# Fitting an antibody to a bacterial ABM domain

The target is an ABM domain-containing protein from Acidobacteriota: MFARHVAVKLRPGTLAEFTRVMDNEILPWLRKQKGFLDAITLAVPGGREIVSVSFWDQEESAQVYNSMGYPEVLEILKKILAGTPQVRTFDVVSSTLQKVDLPKTVSSTGRGHRHGDSTTAADRAHRV

The starting antibody Fv is: VH: QVQLQQSGAELARPGASVKLSCKATGYTFTKYLIQWVKQRPGQGMEWIGAIHIGQGVTRYTQKFKGKATLTADKSSSTAFMQLRSLASEDSAVYYCAREPLNYNYNAFDYWGQGTTLTVSS VL: QAVVTQESALTTSPGETVTLTCRSSTGDDPVFKEWNWVQEKPDHLFTGLIGGTSNRAPGVPARFSGSLIGDKAALTITGAQTEDEAIYFCALWAAPNIVFGGGTKLTVL

Folding the sequences together gives this model.
């Protein structure tokens, strides 16, 4: 299993709008993407910083989303974001989340482990 | 050696459809994107869209939604682009190009030789 | 939509350093800008040079480098060679679109 971590800053006063767009437009569509398992979006209390983590059955599913779907998500959020999101990728090595179950055989990462440490947030953010 | 071999030149009439092909060799076809690009003399290059071969997921620029349809045949390692409702502005050279599927490098690394389409009345 | 502009032509000599530039009409839009560079040689021979603004494609000579200079993308050829005579296109990955420049014809005399 594979995780896609996105960090971004919102424009002032836009958290409610961001949450509405995520819940009503982005997440319903994201749930339909091949290999999508679950997502969680976190906000710094009292701040404008957002961390969104999506979980995927394998690296290839997340890579396809990154190339083919994520650009459309950014277009929807363009007026709300205050900068280029920083994307980092991870293997999921431990989880208590039911939708993010690790099989006993962790073979889902056969090639993708070069991406578990592949990026500092700065390097990845420049690409997506 | 990675190679993309495109189909030969096409001559079509206005209102017709055409299906262009791009045969891939020398790599694992299902693991990459195939991008499609239009080049008209004096007007530069336009991105049409992309297909992920393994999953069949497609993406189009707005101008080409409804005009172009991207498909692939995994067994023959061939990507296709169908253009419908042809008009004179569809006369161009069309390229396929490969894009690696990774977070560190997004580029058109290998290109086909191009297919010339002429739409004439 | 974004418009990408490039120099129409540049001339250099063997051994010289030359820099080709691209600019986007969106200026300082911070969302999602990655640049690519593609070389076209005679008979429509296209080769990818640079992806992700600064990453050389496998097999591309080290004399090619990509960077940002202010609001412009730059392709720098350090020590140009006669075989570098070609047309160079930049492409901007600007979500949700990919936008090409008009191409720069580089002459090496």
């Amino acid at each position: 299993m594979f995780a896609r971590h996105v960090a971004v800053k919102l424009r002032p006063g836009t958290l409610a709008e961001f949450t509405r767009v995520m819940d009503n437009e982005i997440l319903p569509w994201l749930r339909k993407q091949k290999g999508f398992l679950d997502a969680i979006t976190l906000a710094v209390p009292g701040g404008r910083e957002i961390v969104s983590v999506s979980f995927w059955d394998q690296e290839e599913s997340a890579q396809v989303y990154n190339s083919m779907g994520y650009p459309e998500v950014l277009e929807i959020l363009k007026k709300i974001l205050a900068g280029t999101p920083q994307v980092r990728t991870f293997d999921v090595v431990s989880s208590t989340l039911q939708k993010v179950d690790l099989p006993k055989t962790v073979s889902s990462t056969g090639r993708g482990h070069r991406h578990g440490d592949s990026t500092t947030a700065a390097d990845r953010a420049h690409r997506v | 050696q990675v190679q993309l071999q495109q189909s030969g030149a096409e001559l079509a009439r206005p209102g017709a459809s055409v299906k262009l092909s791009c045969k891939a060799t020398g790599y694992t076809f299902t693991k990459y994107l195939i991008q499609w690009v239009k080049q008209r003399p004096g007007q530069g290059m336009e991105w049409i869209g992309a297909i992920h071969i393994g999953q069949g997921v497609t993406r189009y620029t707005q101008k080409f939604k409804g005009k172009a349809t991207l498909t692939a045949d995994k067994s023959s390692s061939t990507a296709f682009m169908q253009l419908r409702s042809l008009a004179s502005e569809d006369s161009a050279v069309y390229y396929c190009a490969r894009e690696p599927l990774n977070y560190n490098y997004n580029a058109f690394d290998y290109w086909g030789q191009g297919t010339t389409l002429t739409v004439s009345s | 939509q974004a418009v990408v502009t490039q120099e129409s032509a540049l001339t250099t000599s063997p051994g010289e350093t030359v820099t080709l530039t691209c600019r986007s009409s969106t200026g300082d839009d911070p969302v999602f800008k990655e640049w690519n560079w593609v070389q076209e040689k005679p008979d429509h021979l296209f080769t990818g040079l640079i992806g992700g603004t600064s990453n050389r494609a496998p097999g591309v000579p080290a004399r090619f480098s990509g960077s940002l200079i202010g609001d412009k993308a730059a392709l720098t050829i350090t020590g140009a060679q006669t075989e570098d005579e070609a047309i160079y296109f930049c492409a901007l990955w600007a979500a949700p679109n990919i936008v090409f420049g008009g191409g720069t014809k580089l002459t090496v005399l």

Numbering runs sequentially along each chain, not by an antibody scheme. Every structure and outcome here is computed, and nothing rests on a binding measurement.

The heavy chain covers a target helix bearing Glu60, Val64 and Met68 and reaches nearby strands. The light chain meets target Pro71, Leu74 and Glu75, also helical, and the loop at Gly83 and Thr84. Each round mutates the baseline, meaning the best design so far.

## Around target Met68 and Pro71

What happens with heavy-chain p.Arg59Ser in CDR-H2 and light-chain p.Asn55Asp in CDR-L2? Computed binding goes down. Heavy-chain Arg59 lies against target Met68 and Pro71, while light-chain Asn55 has no stable contact. Serine may be too short, but the variant cannot be placed reliably.

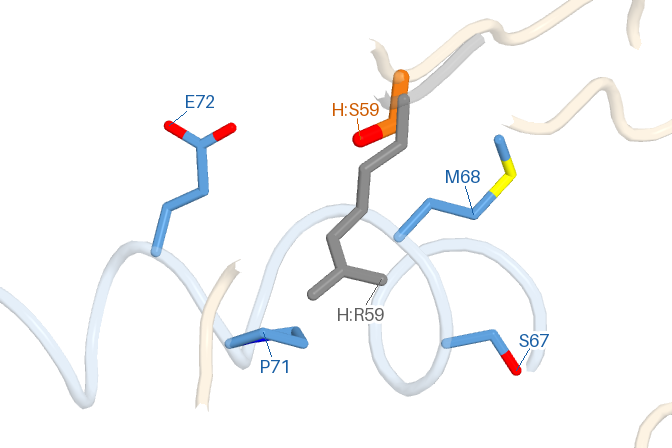
Heavy-chain p.Arg59Ser near target Met68 and Pro71, with the old side chain gray, the new one orange and target residues blue. The close-ups each come from a single predicted structure, whose polar contacts are dashed; a bond that most other predictions lack is treated as absent in the text.

How do heavy-chain p.Gln55Arg and p.Asn106Ser fare with light-chain p.Ala95Phe? They are predicted to be very damaging. Heavy-chain Gln55 rests on target Lys34 and Val64, and heavy-chain Asn106 grazes target Arg127. Light-chain Ala95 fits against target Pro71 and Leu74, where phenylalanine might be too bulky, though no dependable pose confirms this.

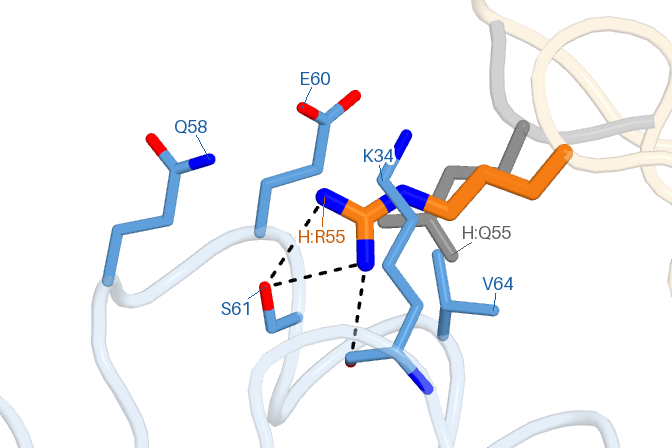
Heavy-chain p.Gln55Arg near target Lys34 and Val64.

What about heavy-chain p.Leu33Tyr in CDR-H1 with light-chain p.Asn55Arg? This is a far poorer predicted binder, with no clear placement. Of the original residues, only the leucine holds a contact, with target Met68, and an aromatic ring may crowd that spot.

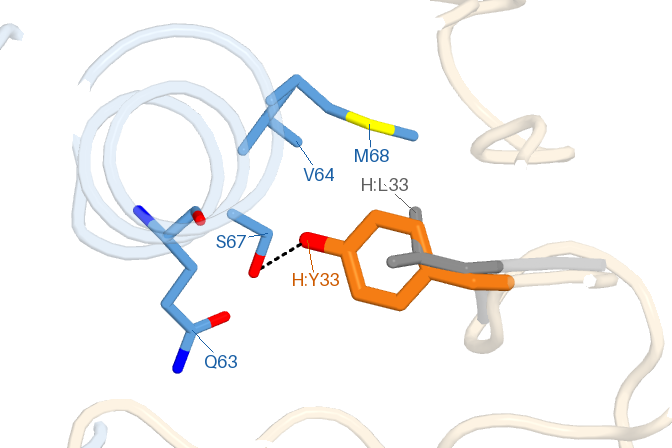
Heavy-chain p.Leu33Tyr near target Ser67 and Met68.

Does heavy-chain p.Leu33Tyr behave differently alongside heavy-chain p.Ile51Val and light-chain p.Pro96Met? No, computed binding again drops sharply, and the pose is uncertain. Heavy-chain Ile51 only brushes target Met68, but light-chain Pro96 sits on target Pro71 and Glu75, so the recurring tyrosine is not the only suspect.

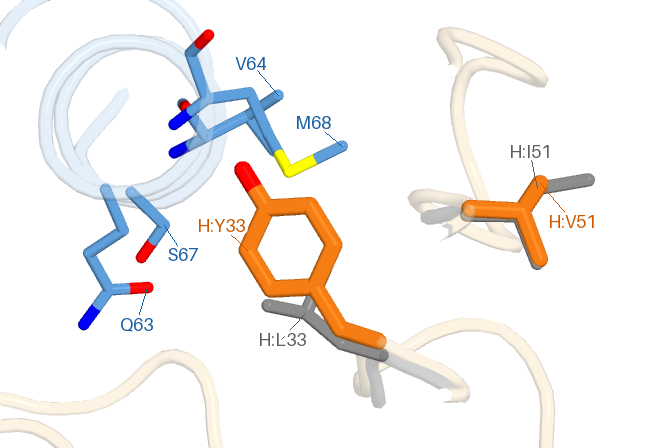
Heavy-chain p.Leu33Tyr and p.Ile51Val, overlaid on the earlier pose, near target Val64 and Met68.

What follows from heavy-chain p.Arg59Pro with light-chain p.Val31Ala in CDR-L1? The modelled interface deteriorates severely, leaving the starting design as the baseline. Light-chain Val31 merely skims target Leu74, Gly83 and Thr84. Proline removes the long side chain covering target Met68 and Pro71 and may strain the backbone, although the new contacts cannot be determined.

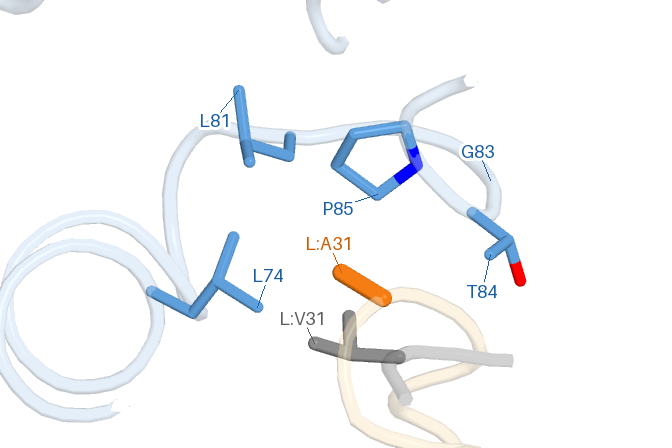
Light-chain p.Val31Ala near target Leu74, Gly83 and Thr84.

## The target helix from Glu60 to Met68

How do heavy-chain p.Leu33Pro and p.Gly54Ala affect the design? Computed binding goes up, and this becomes the baseline. The proline keeps the contact with target Met68, and the alanine adds one with target Glu60, suggesting that compact side chains suit this helix.

The pose also shifts. Heavy-chain His52 reaches target Met68, while heavy-chain Glu99 and the Asn102 backbone hydrogen-bond to target Ser67 and Asn66, respectively. Heavy-chain Lys31 loses its salt bridge to target Glu60. Neither mutation can be credited alone.

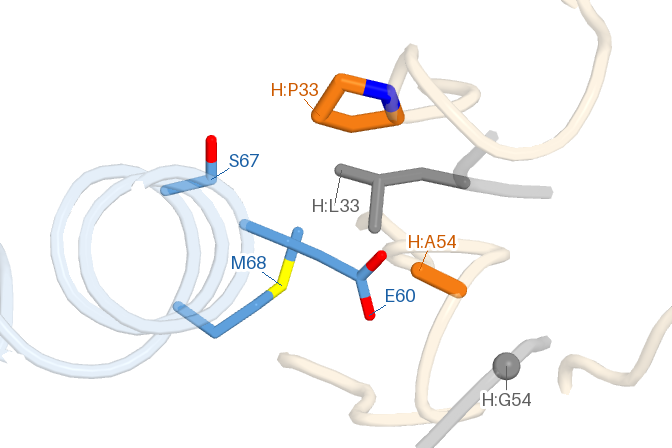
Heavy-chain p.Leu33Pro and p.Gly54Ala with target Glu60, Ser67 and Met68.

What comes of heavy-chain p.Glu99Asn in CDR-H3 with light-chain p.Val31Ser? They are expected to hurt badly, and no trustworthy pose emerges. The shorter asparagine may miss the hydrogen bond to target Ser67. Serine also offers less nonpolar surface than the valine, which in this baseline touches target Leu81, Ala82 and Gly83.

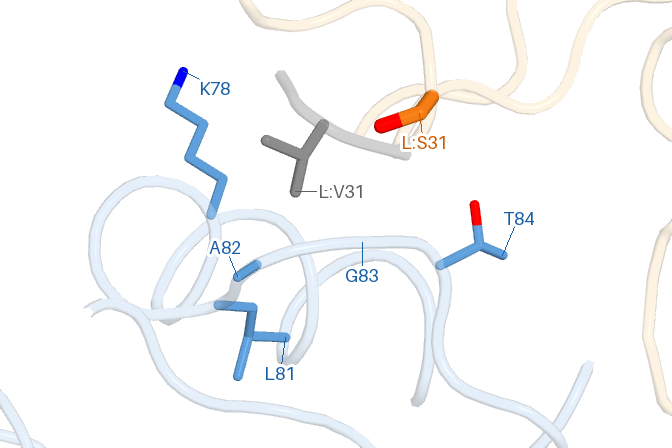
Light-chain p.Val31Ser near target Leu81, Ala82 and Gly83.

## The light-chain side of the site

Where do heavy-chain p.Ile53Pro in CDR-H2 and light-chain p.Trp93Phe in CDR-L3 lead? The pair is predicted to be advantageous and is carried forward. Phenylalanine covers target Pro71 and Leu74 as tryptophan does. Heavy-chain position 53 stays off the target, so any effect there may come through loop shape. Small gains and losses elsewhere leave the improvement unexplained.

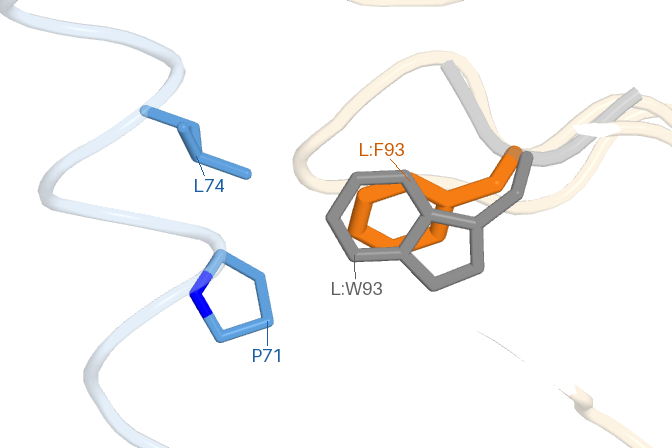
Light-chain p.Trp93Phe with target Pro71 and Leu74.

And if heavy-chain p.Asn106Arg joins light-chain p.Val31Ala and p.Ala94Val? The modelled interface improves, and all three enter the baseline. Heavy-chain Arg106 and light-chain Val94 gain faint contacts with target Leu74 and Lys78, respectively. Light-chain residue 31 trades target Lys78 and Leu81 for Gly83 and a backbone hydrogen bond to Thr84, while heavy-chain Tyr105 loses its hydrogen bond to target Tyr70.

Alanine may let CDR-L1 approach the target loop more closely. Yet the same mutation fares poorly beside heavy-chain p.Arg59Pro, so its own contribution is uncertain.

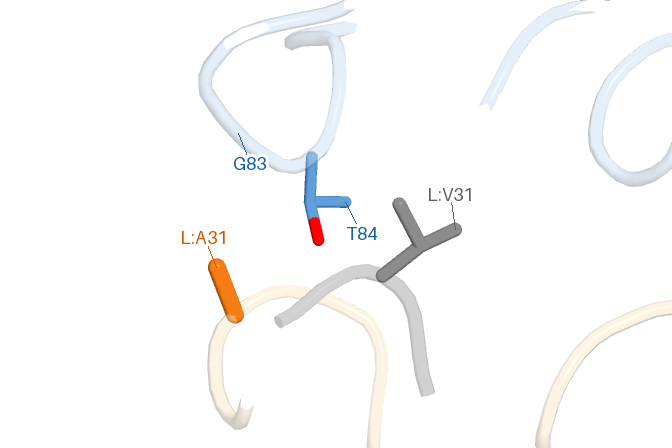
Light-chain p.Val31Ala with target Gly83 and Thr84, the old binder overlaid on the new pose.

What is the effect of heavy-chain p.Arg106Tyr with light-chain p.Phe93Leu? Computed binding falls. Tyrosine hydrogen-bonds to the backbone of target Asn66 and contacts target Ser67 and Pro71, but leucine scarcely reaches Pro71. Aromatic rings stack well against proline, and losing that fit may outweigh the added contacts.

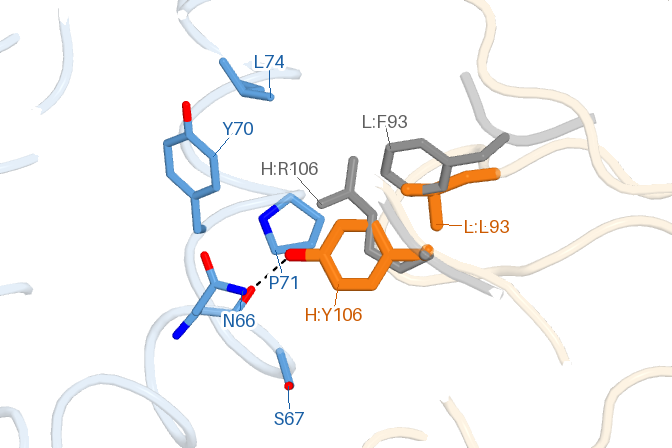
Heavy-chain p.Arg106Tyr and light-chain p.Phe93Leu with target Asn66, Ser67 and Pro71.

## CDR-H2, CDR-H3 and their neighbours

How does the design respond to heavy-chain p.Val57Met and p.Arg59Val? It becomes a poorer predicted binder. Methionine retains target Val64 and Met68, but the new valine keeps Met68 without reaching Pro71. Heavy-chain Pro33 and Ala50 also lose target Met68, suggesting a looser enclosure of that hydrophobic side chain.

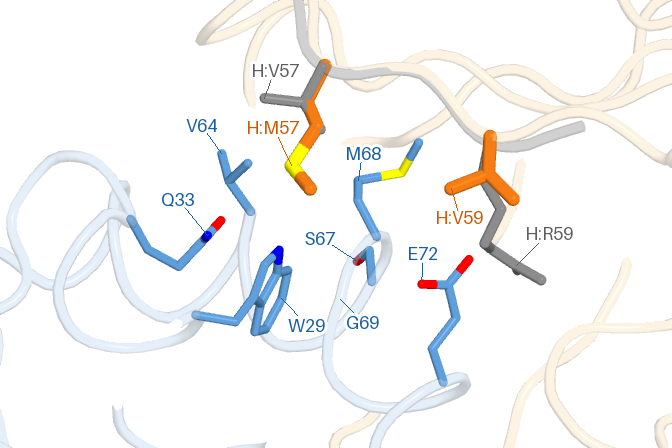
Heavy-chain p.Val57Met and p.Arg59Val near target Val64 and Met68.

What do heavy-chain p.Ala54Gly and p.Leu101Asn bring? They are predicted to be damaging. Glycine gives up most of the contact with target Glu60, while asparagine, like leucine, meets target Gln63. Both reduce nonpolar surface, which may explain the decline.

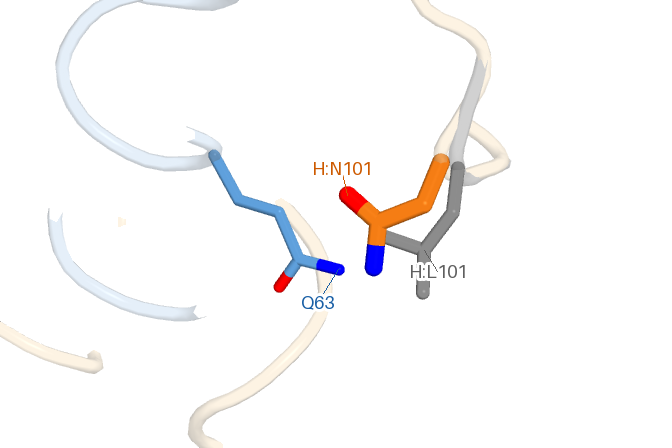
Heavy-chain p.Leu101Asn with target Gln63.

What results from heavy-chain p.Tyr103His and p.Asn104Phe with light-chain p.Pro96Tyr? Computed binding goes down steeply. Histidine keeps most of tyrosine's contacts and hydrogen-bonds to target Gln63, but loses target Val87. Phenylalanine cannot replace asparagine's hydrogen bond to the backbone of that valine, and light-chain Tyr96 retains target Glu72 while losing Pro71 and Glu75. Any of these losses could contribute.

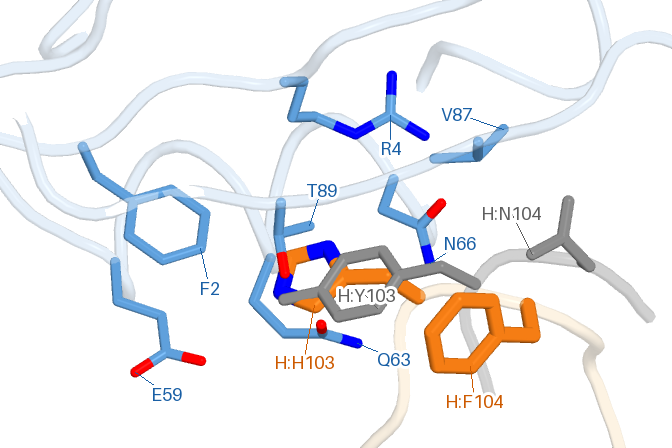
Heavy-chain p.Tyr103His and p.Asn104Phe near target Phe2, Gln63 and Val87.

How does heavy-chain p.Asn102Asp combine with light-chain p.Phe93Leu? The pair is expected to hurt, so the baseline stands. Aspartate preserves the backbone hydrogen bond to target Asn66, though it adds a charge. Target Pro71 loses contact with light-chain residues 93 and 96 and heavy-chain Arg59, again suggesting that the aromatic ring matters.

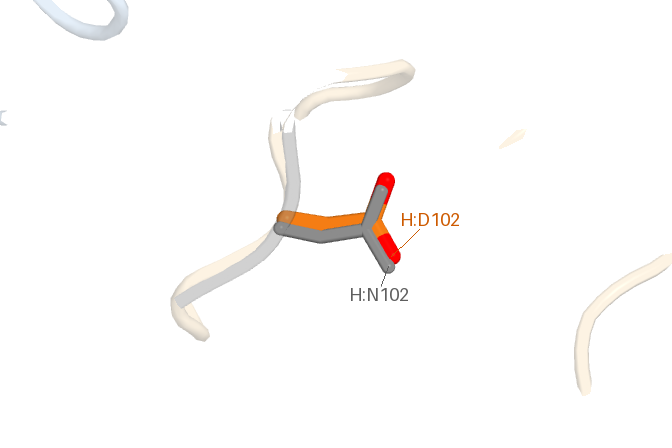
Heavy-chain p.Asn102Asp, with no target residue near enough to draw.

## The whole interface

The best design, a far better predicted binder than the start, comes from round nine: VH: QVQLQQSGAELARPGASVKLSCKATGYTFTKYPIQWVKQRPGQGMEWIGAIHPAQGVTRYTQKFKGKATLTADKSSSTAFMQLRSLASEDSAVYYCAREPLNYNYRAFDYWGQGTTLTVSS VL: QAVVTQESALTTSPGETVTLTCRSSTGDDPAFKEWNWVQEKPDHLFTGLIGGTSNRAPGVPARFSGSLIGDKAALTITGAQTEDEAIYFCALFVAPNIVFGGGTKLTVL

It carries heavy-chain p.Leu33Pro, p.Ile53Pro, p.Gly54Ala and p.Asn106Arg, with light-chain p.Val31Ala, p.Trp93Phe and p.Ala94Val.

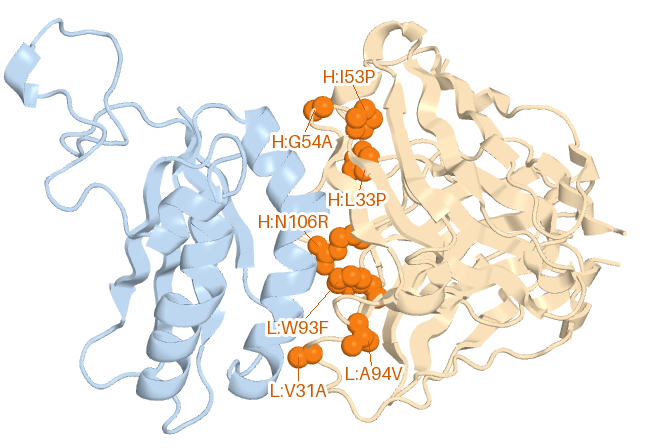
The final complex, with the target pale blue, the binder pale orange and mutated side chains as orange spheres.

The predictions favor enclosing target Met68 with compact heavy-chain Pro33, Ala50 and Val57, flanked by His52 and the long Arg59. They favor rings against target Pro71, supplied by light-chain Phe93 and Pro96. At the target strands, they favor aromatic heavy-chain Tyr103 beside hydrogen-bonding Asn104. Around the edge, heavy-chain Ala54 and light-chain Ala31 provide small side chains, while acidic light-chain Asp28 and Asp29 pair with target Lys78 and Arg11.

Although no mutation is tested alone, the predictions argue against tyrosine at heavy-chain 33, shorter residues at heavy-chain 59, leucine at light-chain 93, extra bulk at light-chain 95 or 96, and giving up the hydrogen bond to target Val87.